# Substitutions in a nanobody directed at a colicin immunity protein

The starting design is a 126-residue nanobody that sits against helices and adjoining loops of its target, a colicin immunity protein from Pinibacter. Every structure and outcome here reflects a computational model's view of the interface, and none comes from an experiment.

Target sequence: MLEYFGLIEKRMIINKLKKLLNNALISSREERILIIKEFQHAVWEDDSIEDENINDILTDAAYIFDFYEPNEEWRKEDPSYYGDERLIKEITQALQKLE

Starting nanobody: QVQLVESGGGLVQAGGSLRLSCAASGRSLKRYTVGWFRQAQGKEREFVATITWSGGITYYTNSVKGRFTISRDDATNTVYLQMNSLKPEDTAIYYCAAVYFGSRTFVIRPELYDYWGQGTQVTVSS

Predicted starting complex, target first:
């Protein structure tokens, strides 16, 4: 019984994270950043996800989101940072991996 | 949840130095970018310096470049702001703050930071 309720809770958390990523795709740049913050906060501060594959997908996404830099001149100063096109690609790829 | 506590503020003469500390508890700062902000009386809180979690990349507001140095010690879960060649215009309450962002556009914006310390007063007399 408790194990069954734990499985439902894990599905709800993953669904919430997927909804955040989907909302980020359809939002303005400023709103997308706030949604990405919420996603990262949930991933880094929630340790209830036990599936190694799911957790790796989520933590990889949360990690790479830190390298989004919309300012073109500052991207020239540090080429490890990326712009809007790649951010959308990374969000889309994370969602595809979670299917 | 991370809790941040600043220390090291005080009264110092112009040209002097102070080292501020931001000690964290609750969670490791390892995955956080940490920034220092300051608020002078009657002014809005402004960006001073930040150090990103990955690679220790640092950013400074122009008025403190060459005088202030931010550093982090993940083993003691503490971030420092070394302030040299202090000027009266550096007088303010200094706050440390933490966020999960890593890029300059976002880490200089105080409204994006999730966790804040209580502040420590720095007063520079002429």
């Amino acid at each position: 019984m408790l194990e069954y309720f734990g499985l439902i809770e894990k599905r709800m958390i993953i669904n919430k994270l997927k909804k955040l990523l989907n909302n980020a795709l359809i939002s303005s740049r400023e709103e997308r950043i706030l949604i990405i913050k919420e996603f990262q906060h949930a991933v880094w501060e929630d340790d209830s996800i036990e599936d190694e594959n799911i957790n790796d997908i989520l933590t990889d996404a949360a990690y790479i989101f830190d390298f989004y830099e919309p300012n073109e001149e500052w991207r020239k100063e540090d080429p490890s940072y990326y712009g809007d096109e790649r951010l959308i690609k990374e969000i889309t790829q994370a969602l595809q991996k979670l299917e | 949840q991370v809790q941040l506590v600043e220390s090291g503020g005080g009264l110092v003469q112009a040209g002097g130095s102070l080292r501020l500390s931001c000690a964290a508890s609750g969670r490791s700062l390892k995955r956080y970018t940490v920034g220092w902000f300051r608020q002078a009386q009657g002014k809005e809180r402004e960006f001073v310096a930040t150090i990103t979690w990955s690679g220790g990349i640092t950013y400074y507001t122009n008025s403190v470049k060459g005088r202030f140095t931010i550093s982090r010690d993940d083993a003691t879960n503490t971030v420092y702001l070394q302030m040299n060649s202090l000027k009266p215009e550096d007088t303010a309450i200094y706050y440390c703050a933490a966020v999960y962002f890593g890029s300059r556009t976002f880490v200089i914006r105080p409204e994006l930071y999730d966790y804040w310390g209580q502040g420590t007063q720095v007063t520079v007399s002429s």

Residues are numbered sequentially along each chain, without an antibody numbering scheme. CDR3 supplies much of the interface: its Y100 lies against target Q40, H41, W44 and E45, and its residues 102 to 106 follow the target surface around Y68, E69, P70, W74 and Y81. CDR1 meets target W44 and E45, while CDR2 reaches target Y63, D66 and F67. Each round alters the incumbent, the best design so far, and is judged against it.

## 1. K30→S + L112→F

The K30→S + L112→F variant is predicted to be about neutral for binding. Position 30, in CDR1, has no persistent target contact as lysine or serine. Position 112, in CDR3, hydrogen-bonds to target K37 through its backbone, which phenylalanine does just as leucine did. The starting design remains the incumbent.

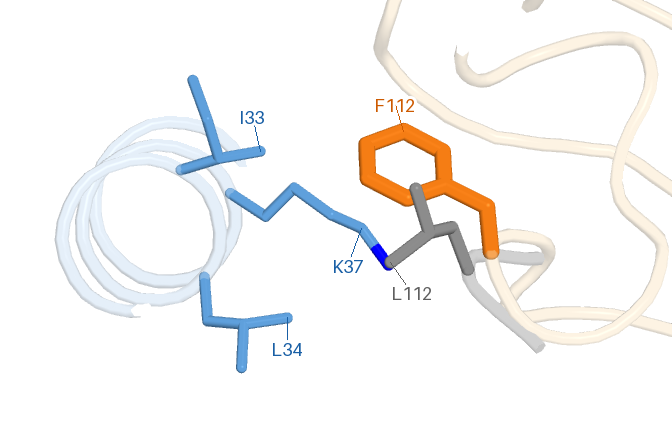
L112→F near target I33, L34 and K37, with the old side chain gray, the new one orange and target residues blue. The close-ups each come from a single predicted structure, whose polar contacts are dashed; a bond that most other predictions lack is treated as absent in the text.

## 2. I57→P + Y59→R

With I57→P + Y59→R, the interface is predicted to bind far worse. These CDR2 residues originally only graze the target, I57 at D78 and Y81 and Y59 at Y81, yet the variant has no reliable placement. Such light contacts do not explain the loss, though proline may distort the CDR2 backbone. Neither substitution is kept.

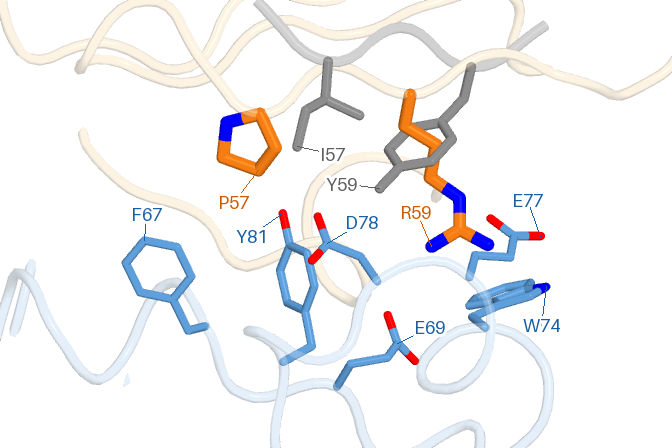
I57→P + Y59→R near target E77, D78 and Y81.

## 3. G102→R + R109→K

The G102→R + R109→K pair greatly reduces predicted affinity. In the incumbent's CDR3, the G102 backbone hydrogen-bonds to target Y81, and R109 forms a salt bridge with target E30. The variant cannot be positioned with confidence and is discarded. Lysine preserves the charge at 109, so the bulky replacement of glycine is the likelier cause, although this round cannot separate them.

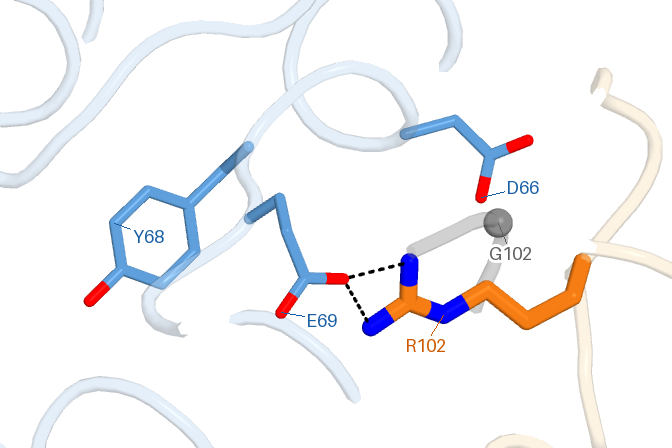
G102→R near target D66, Y68 and E69.

## 4. Y32→A

In the Y32→A variant, the binder's modelled hold on the target is far weaker. Y32, in CDR1, hydrogen-bonds to target E45, and with alanine no dependable binding arrangement emerges. Truncation removes both the hydroxyl and the bulk of the ring, and either could matter. The incumbent stands.

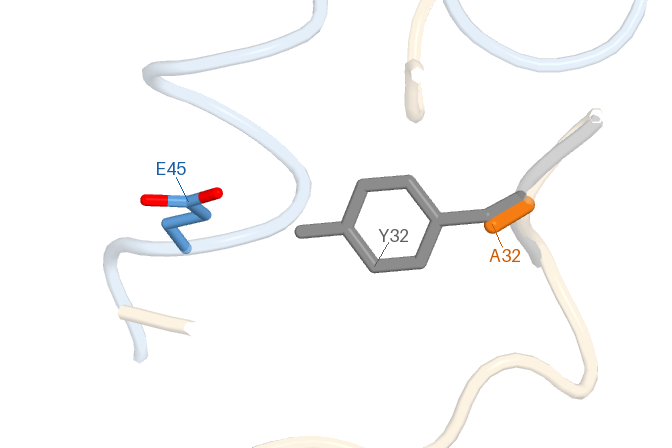
Y32→A beside target E45, with the variant superimposed on the incumbent's pose.

## 5. Y115→D

Y115→D is computed to be strongly affinity-reducing. This CDR3 tyrosine hydrogen-bonds to target H41 and E45, whereas the aspartate variant has an uncertain placement. Aspartate is probably too short to take over those bonds, and it brings negative charge toward a glutamate. Tyrosine stays.

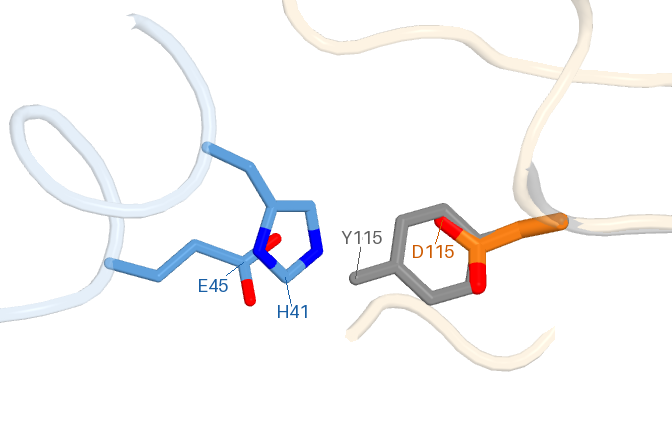
Y115→D near target H41 and E45, overlaid on the incumbent's pose.

## 6. F101→M + R109→K

F101→M + R109→K is predicted to stabilize binding. In CDR3, F101 rested against target I33 and K37, while M101 retains only K37. K109 gives up the salt bridge to target E30, and binder Y100 loses contact with target Q40. These losses do not explain the gain, and neither substitution can be credited alone. That lysine is tolerated here does point further toward G102→R as the problem in round 3. This variant becomes the incumbent.

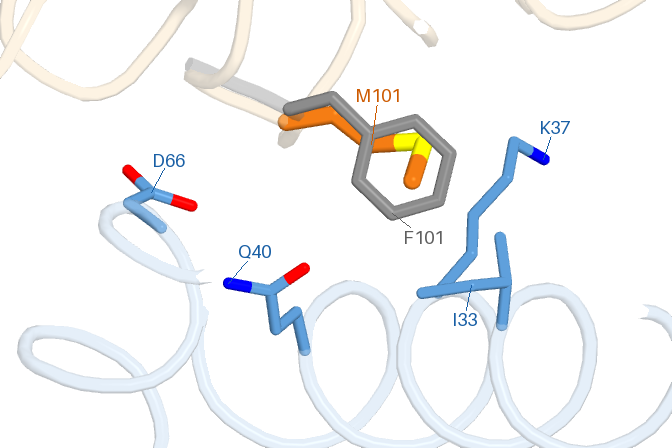
F101→M among target I33, K37, Q40 and D66.

## 7. G102→S

For G102→S, the modelled interface binds far worse. Glycine's backbone bond to target Y81 gives way to a complex with no well-defined arrangement. Since even a small side chain is costly, this point in CDR3 may need glycine's compactness or its unusual freedom of backbone angles. Glycine is retained.

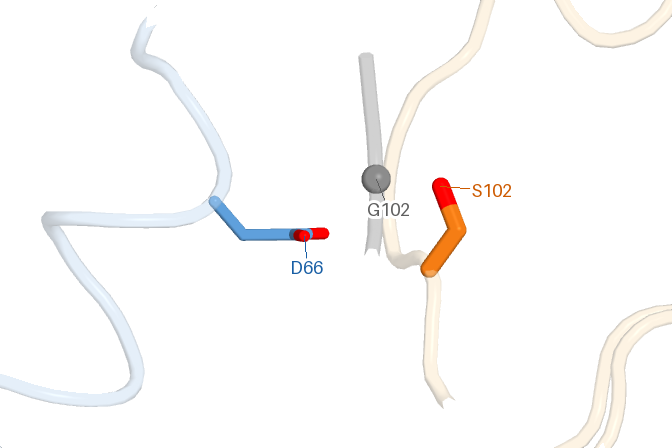
G102→S beside target D66.

## 8. S54→H

The S54→H substitution sharply lowers predicted affinity. In the incumbent, this CDR2 serine nestles against target Y63 and F67 and hydrogen-bonds to target D66. With histidine the binder finds no convincing position, perhaps because an imidazole ring cannot fit where the small hydroxyl does. The substitution is dropped.

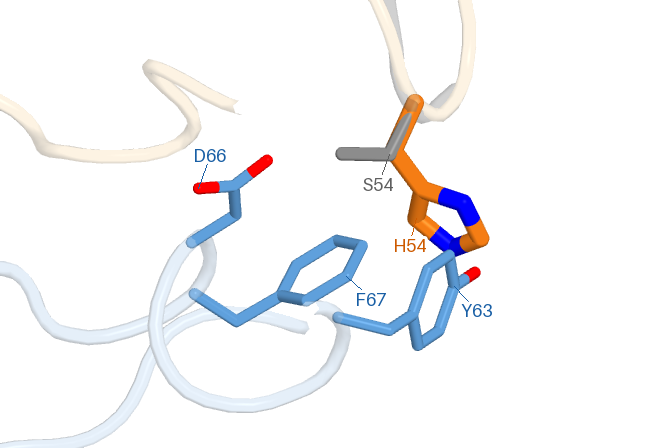
S54→H near target Y63, D66 and F67, superimposed on the incumbent's pose.

## 9. R104→F

With R104→F, the binder's grip is expected to be much weaker. R104, in CDR3, bonds to target E69 through its backbone, lies along target W74 and forms a salt bridge with target E77. Phenylalanine could in principle contact the tryptophan but cannot pair with the glutamate, which may be why the variant lacks a trustworthy pose. Arginine remains.

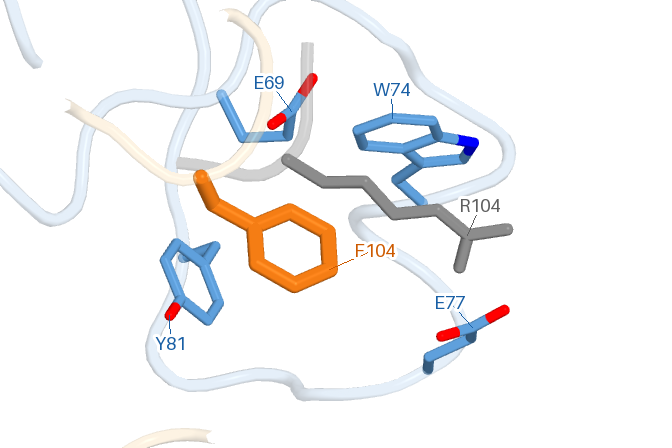
R104→F near target E69, W74, E77 and Y81.

## 10. T105→P + F106→Y

The prediction for T105→P + F106→Y is a large loss of affinity. In CDR3, T105 bonds to target E69 through both backbone and side chain and touches target P70 and W74, while F106 sits against target I33, Y68 and P70. The variant cannot be placed reliably. Proline lacks both the amide hydrogen and the hydroxyl, and tyrosine adds polarity to a largely hydrophobic site, so either could be responsible. Both are set aside.

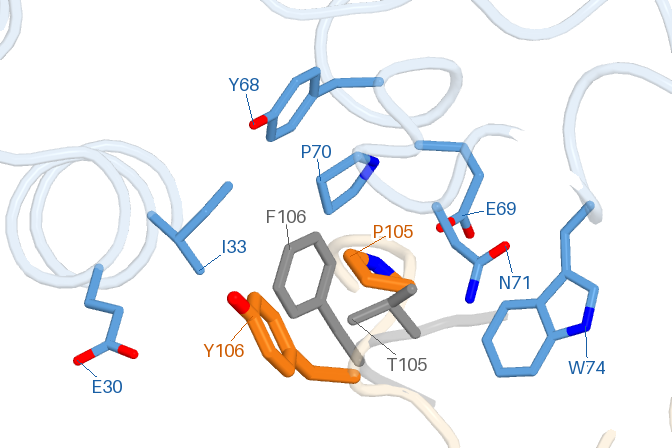
T105→P + F106→Y near target I33, Y68, E69, P70 and W74, overlaid on the incumbent's pose.

## 11. S103→W

S103→W is modelled as severely destabilizing for binding. This CDR3 serine hydrogen-bonds to the backbones of target D66 and Y68 and fits against target E69 and Y81. Tryptophan leaves the binding arrangement unresolved, plausibly because its large ring prevents so close an approach to the target's main chain. The incumbent is unchanged.

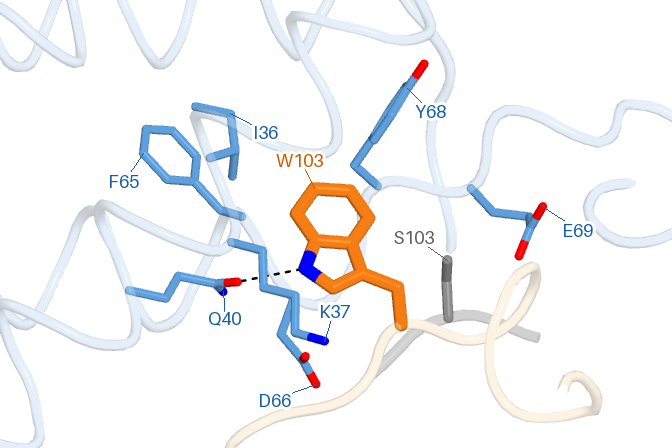
S103→W near target F65, D66, Y68 and E69.

## 12. R31→N + G102→S

The R31→N + G102→S interface is computed to bind much worse. R31 in CDR1 normally leans on target W44, and G102 in CDR3 bonds to target Y81, but the variant has no credible placement. G102→S alone had the same effect in round 7, so this result says little about asparagine at 31. Neither is carried forward.

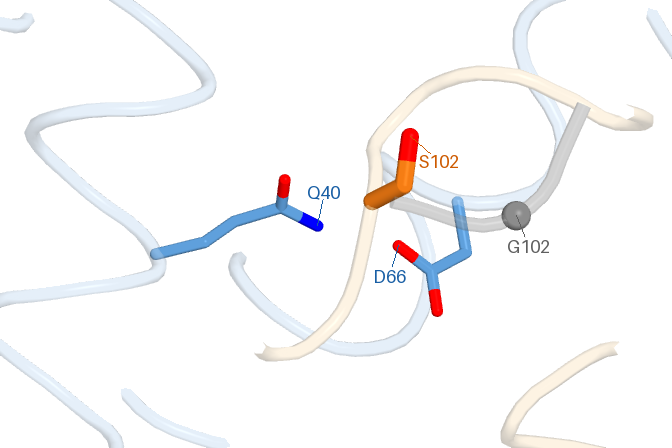
G102→S near target Q40 and D66, with the variant superimposed on the incumbent's pose.

## 13. F106→W

The F106→W substitution cuts predicted affinity steeply. Phenylalanine occupies the site formed by target I33, Y68 and P70, and with tryptophan the model settles on no clear pose. Both residues are aromatic, which suggests that this site is selective for size and shape. Phenylalanine is kept.

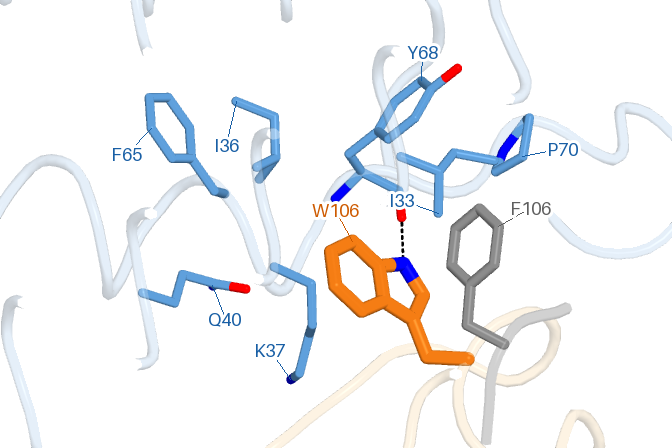
F106→W among target I33, K37, Y68 and P70.

## 14. T105→S

In the T105→S variant, the binder's predicted hold is stronger. Serine keeps threonine's backbone and side-chain bonds to target E69 and its contact with target P70, though the contact with target W74 lapses in this comparison. Elsewhere, binder Y100 regains target Q40, while binder R27 loses its bond to the target E45 backbone and binder W53 its packing against target D66. Removing a methyl group while preserving the hydroxyl may let CDR3 settle more comfortably. The variant becomes the incumbent.

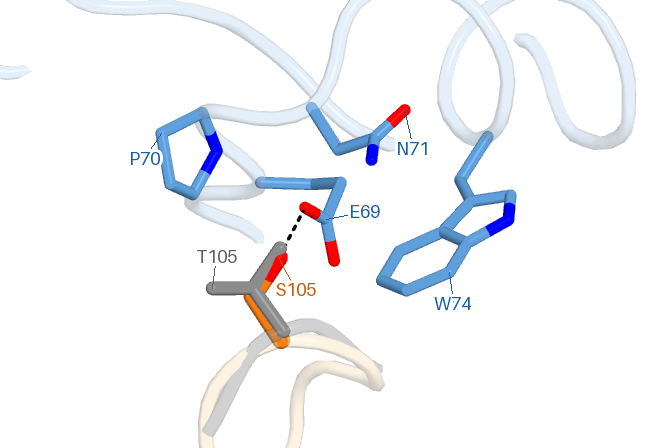
T105→S near target E69, P70, N71 and W74.

## 15. Y32→M

Y32→M is computed to be affinity-enhancing. Methionine forfeits the hydrogen bond to target E45 and makes no lasting target contact. Binder R27 also loses its links to target W44 and E45, and binder S103 its backbone bond to target D66, so the contacts do not account for the improvement. Read alongside Y32→A, the result suggests that the hydroxyl is dispensable but that some bulk is needed, perhaps to support the binder's own loops. This variant is the new incumbent.

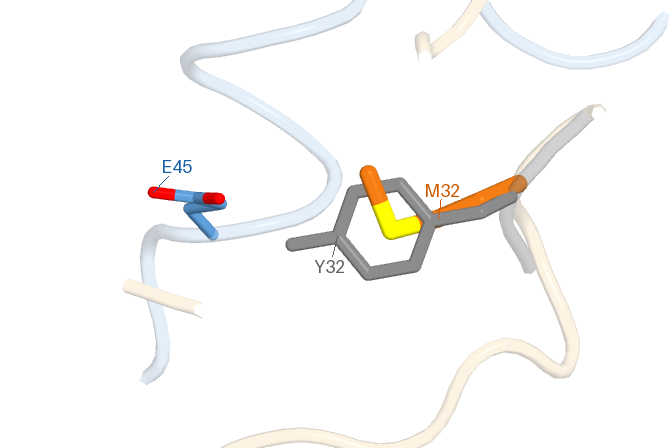
Y32→M beside target E45.

## 16. Y100→N

Y100→N is predicted to destabilize binding greatly. This CDR3 tyrosine spans target Q40, H41, W44 and E45 and hydrogen-bonds to the last, whereas asparagine reaches only H41 and W44. New contacts from binder R27, W53 and S103, to target E45, W44 and D66 respectively, do not compensate. The broad ring appears necessary to cover this helical face, and it is retained.

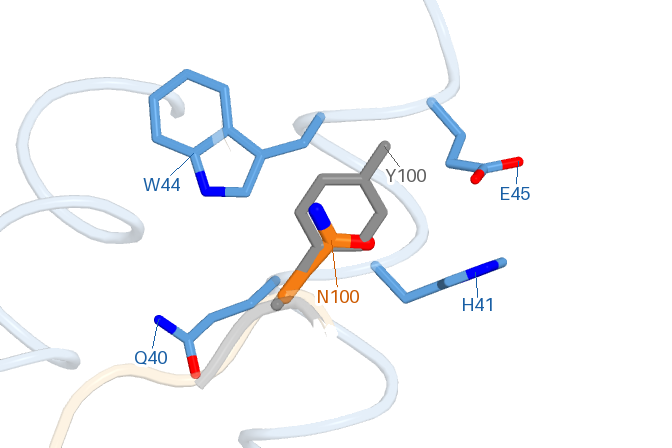
Y100→N against target Q40, H41, W44 and E45.

## 17. D114→K

For D114→K, the interface is expected to bind far worse. The CDR3 aspartate forms a salt bridge with target K37, while lysine instead rests against target H41, and binder Y115 loses its hydrogen bond to that histidine. Reversing the charge probably turns attraction into repulsion and disturbs the neighboring tyrosine. Aspartate stays.

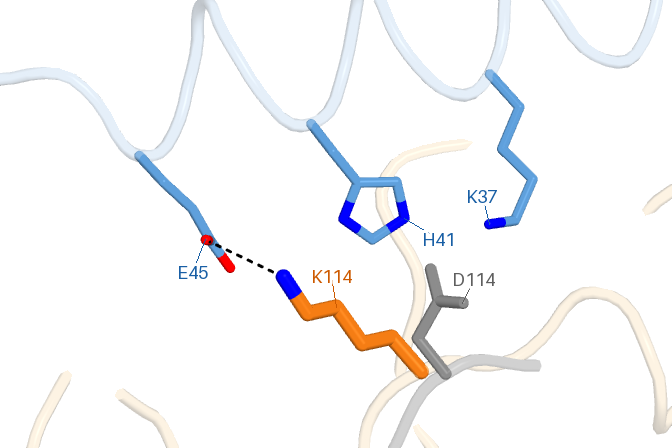
D114→K near target K37, H41 and E45.

## 18. G102→Y

The G102→Y substitution greatly diminishes modelled affinity. Tyrosine touches target D66 but loses the backbone hydrogen bonds that the incumbent's glycine makes to target D66 and Y81. Binder I108 also parts from target W74. As with serine and arginine, adding a side chain seems incompatible with the close fit of this part of CDR3, and the substitution is rejected.

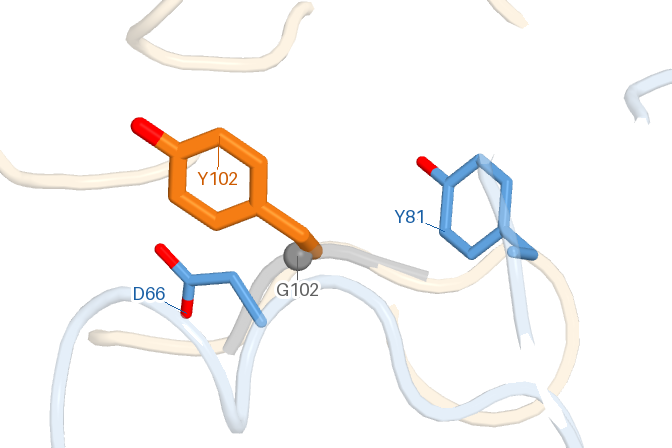
G102→Y near target D66 and Y81.

## 19. R104→P + S105→K

With R104→P + S105→K, the binder's computed hold is far weaker. In the incumbent, both CDR3 residues bond to target E69 and touch target W74, and R104 pairs with target E77. The variant's position is indeterminate. Proline removes an amide hydrogen and the charge at 104, while lysine replaces a compact hydroxyl with a long chain, and their effects cannot be separated. Neither is adopted.

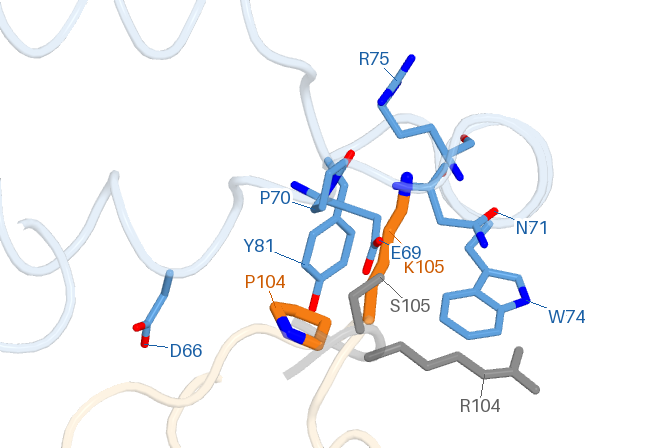
R104→P + S105→K near target E69, P70 and W74, overlaid on the incumbent's pose.

## The final design and the target's preferences

The best design is the incumbent from round 15, carrying Y32→M + F101→M + T105→S + R109→K. It has a confidently modelled interface and is predicted to bind far better than the start.

Final nanobody: QVQLVESGGGLVQAGGSLRLSCAASGRSLKRMTVGWFRQAQGKEREFVATITWSGGITYYTNSVKGRFTISRDDATNTVYLQMNSLKPEDTAIYYCAAVYMGSRSFVIKPELYDYWGQGTQVTVSS

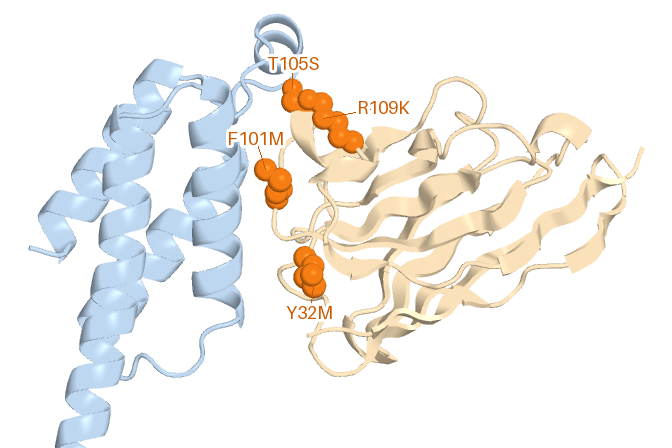
The whole final complex, with the target pale blue, the binder pale orange and side chains that differ from the start as orange spheres.

The predictions favor an interface carried mainly by CDR3, with a compact segment against the target's D66 to P70 stretch: glycine at binder position 102, serine at 103 and a small hydroxyl residue at 105, where serine outperforms threonine. Around it, they favor binder R104 for target W74 and E77, and binder F106 for the site at target I33, Y68 and P70. Along the target's K37 to E45 helix, they favor a broad aromatic ring at binder 100, an acid at 114 facing target K37, and tyrosine at 115 to bond with target H41 and E45.

Outside CDR3, the predictions prefer serine to histidine at binder 54, and methionine to tyrosine or alanine at 32. M101 and K109 are supported only as a pair. The changes to avoid are a side chain at 102, large rings at 54 or 103, tryptophan at 106, shortening at 100 or 115, and loss of the complementary charges at 104 and 114. Prolines in the binding loops also warrant caution, although each is tested only alongside another substitution.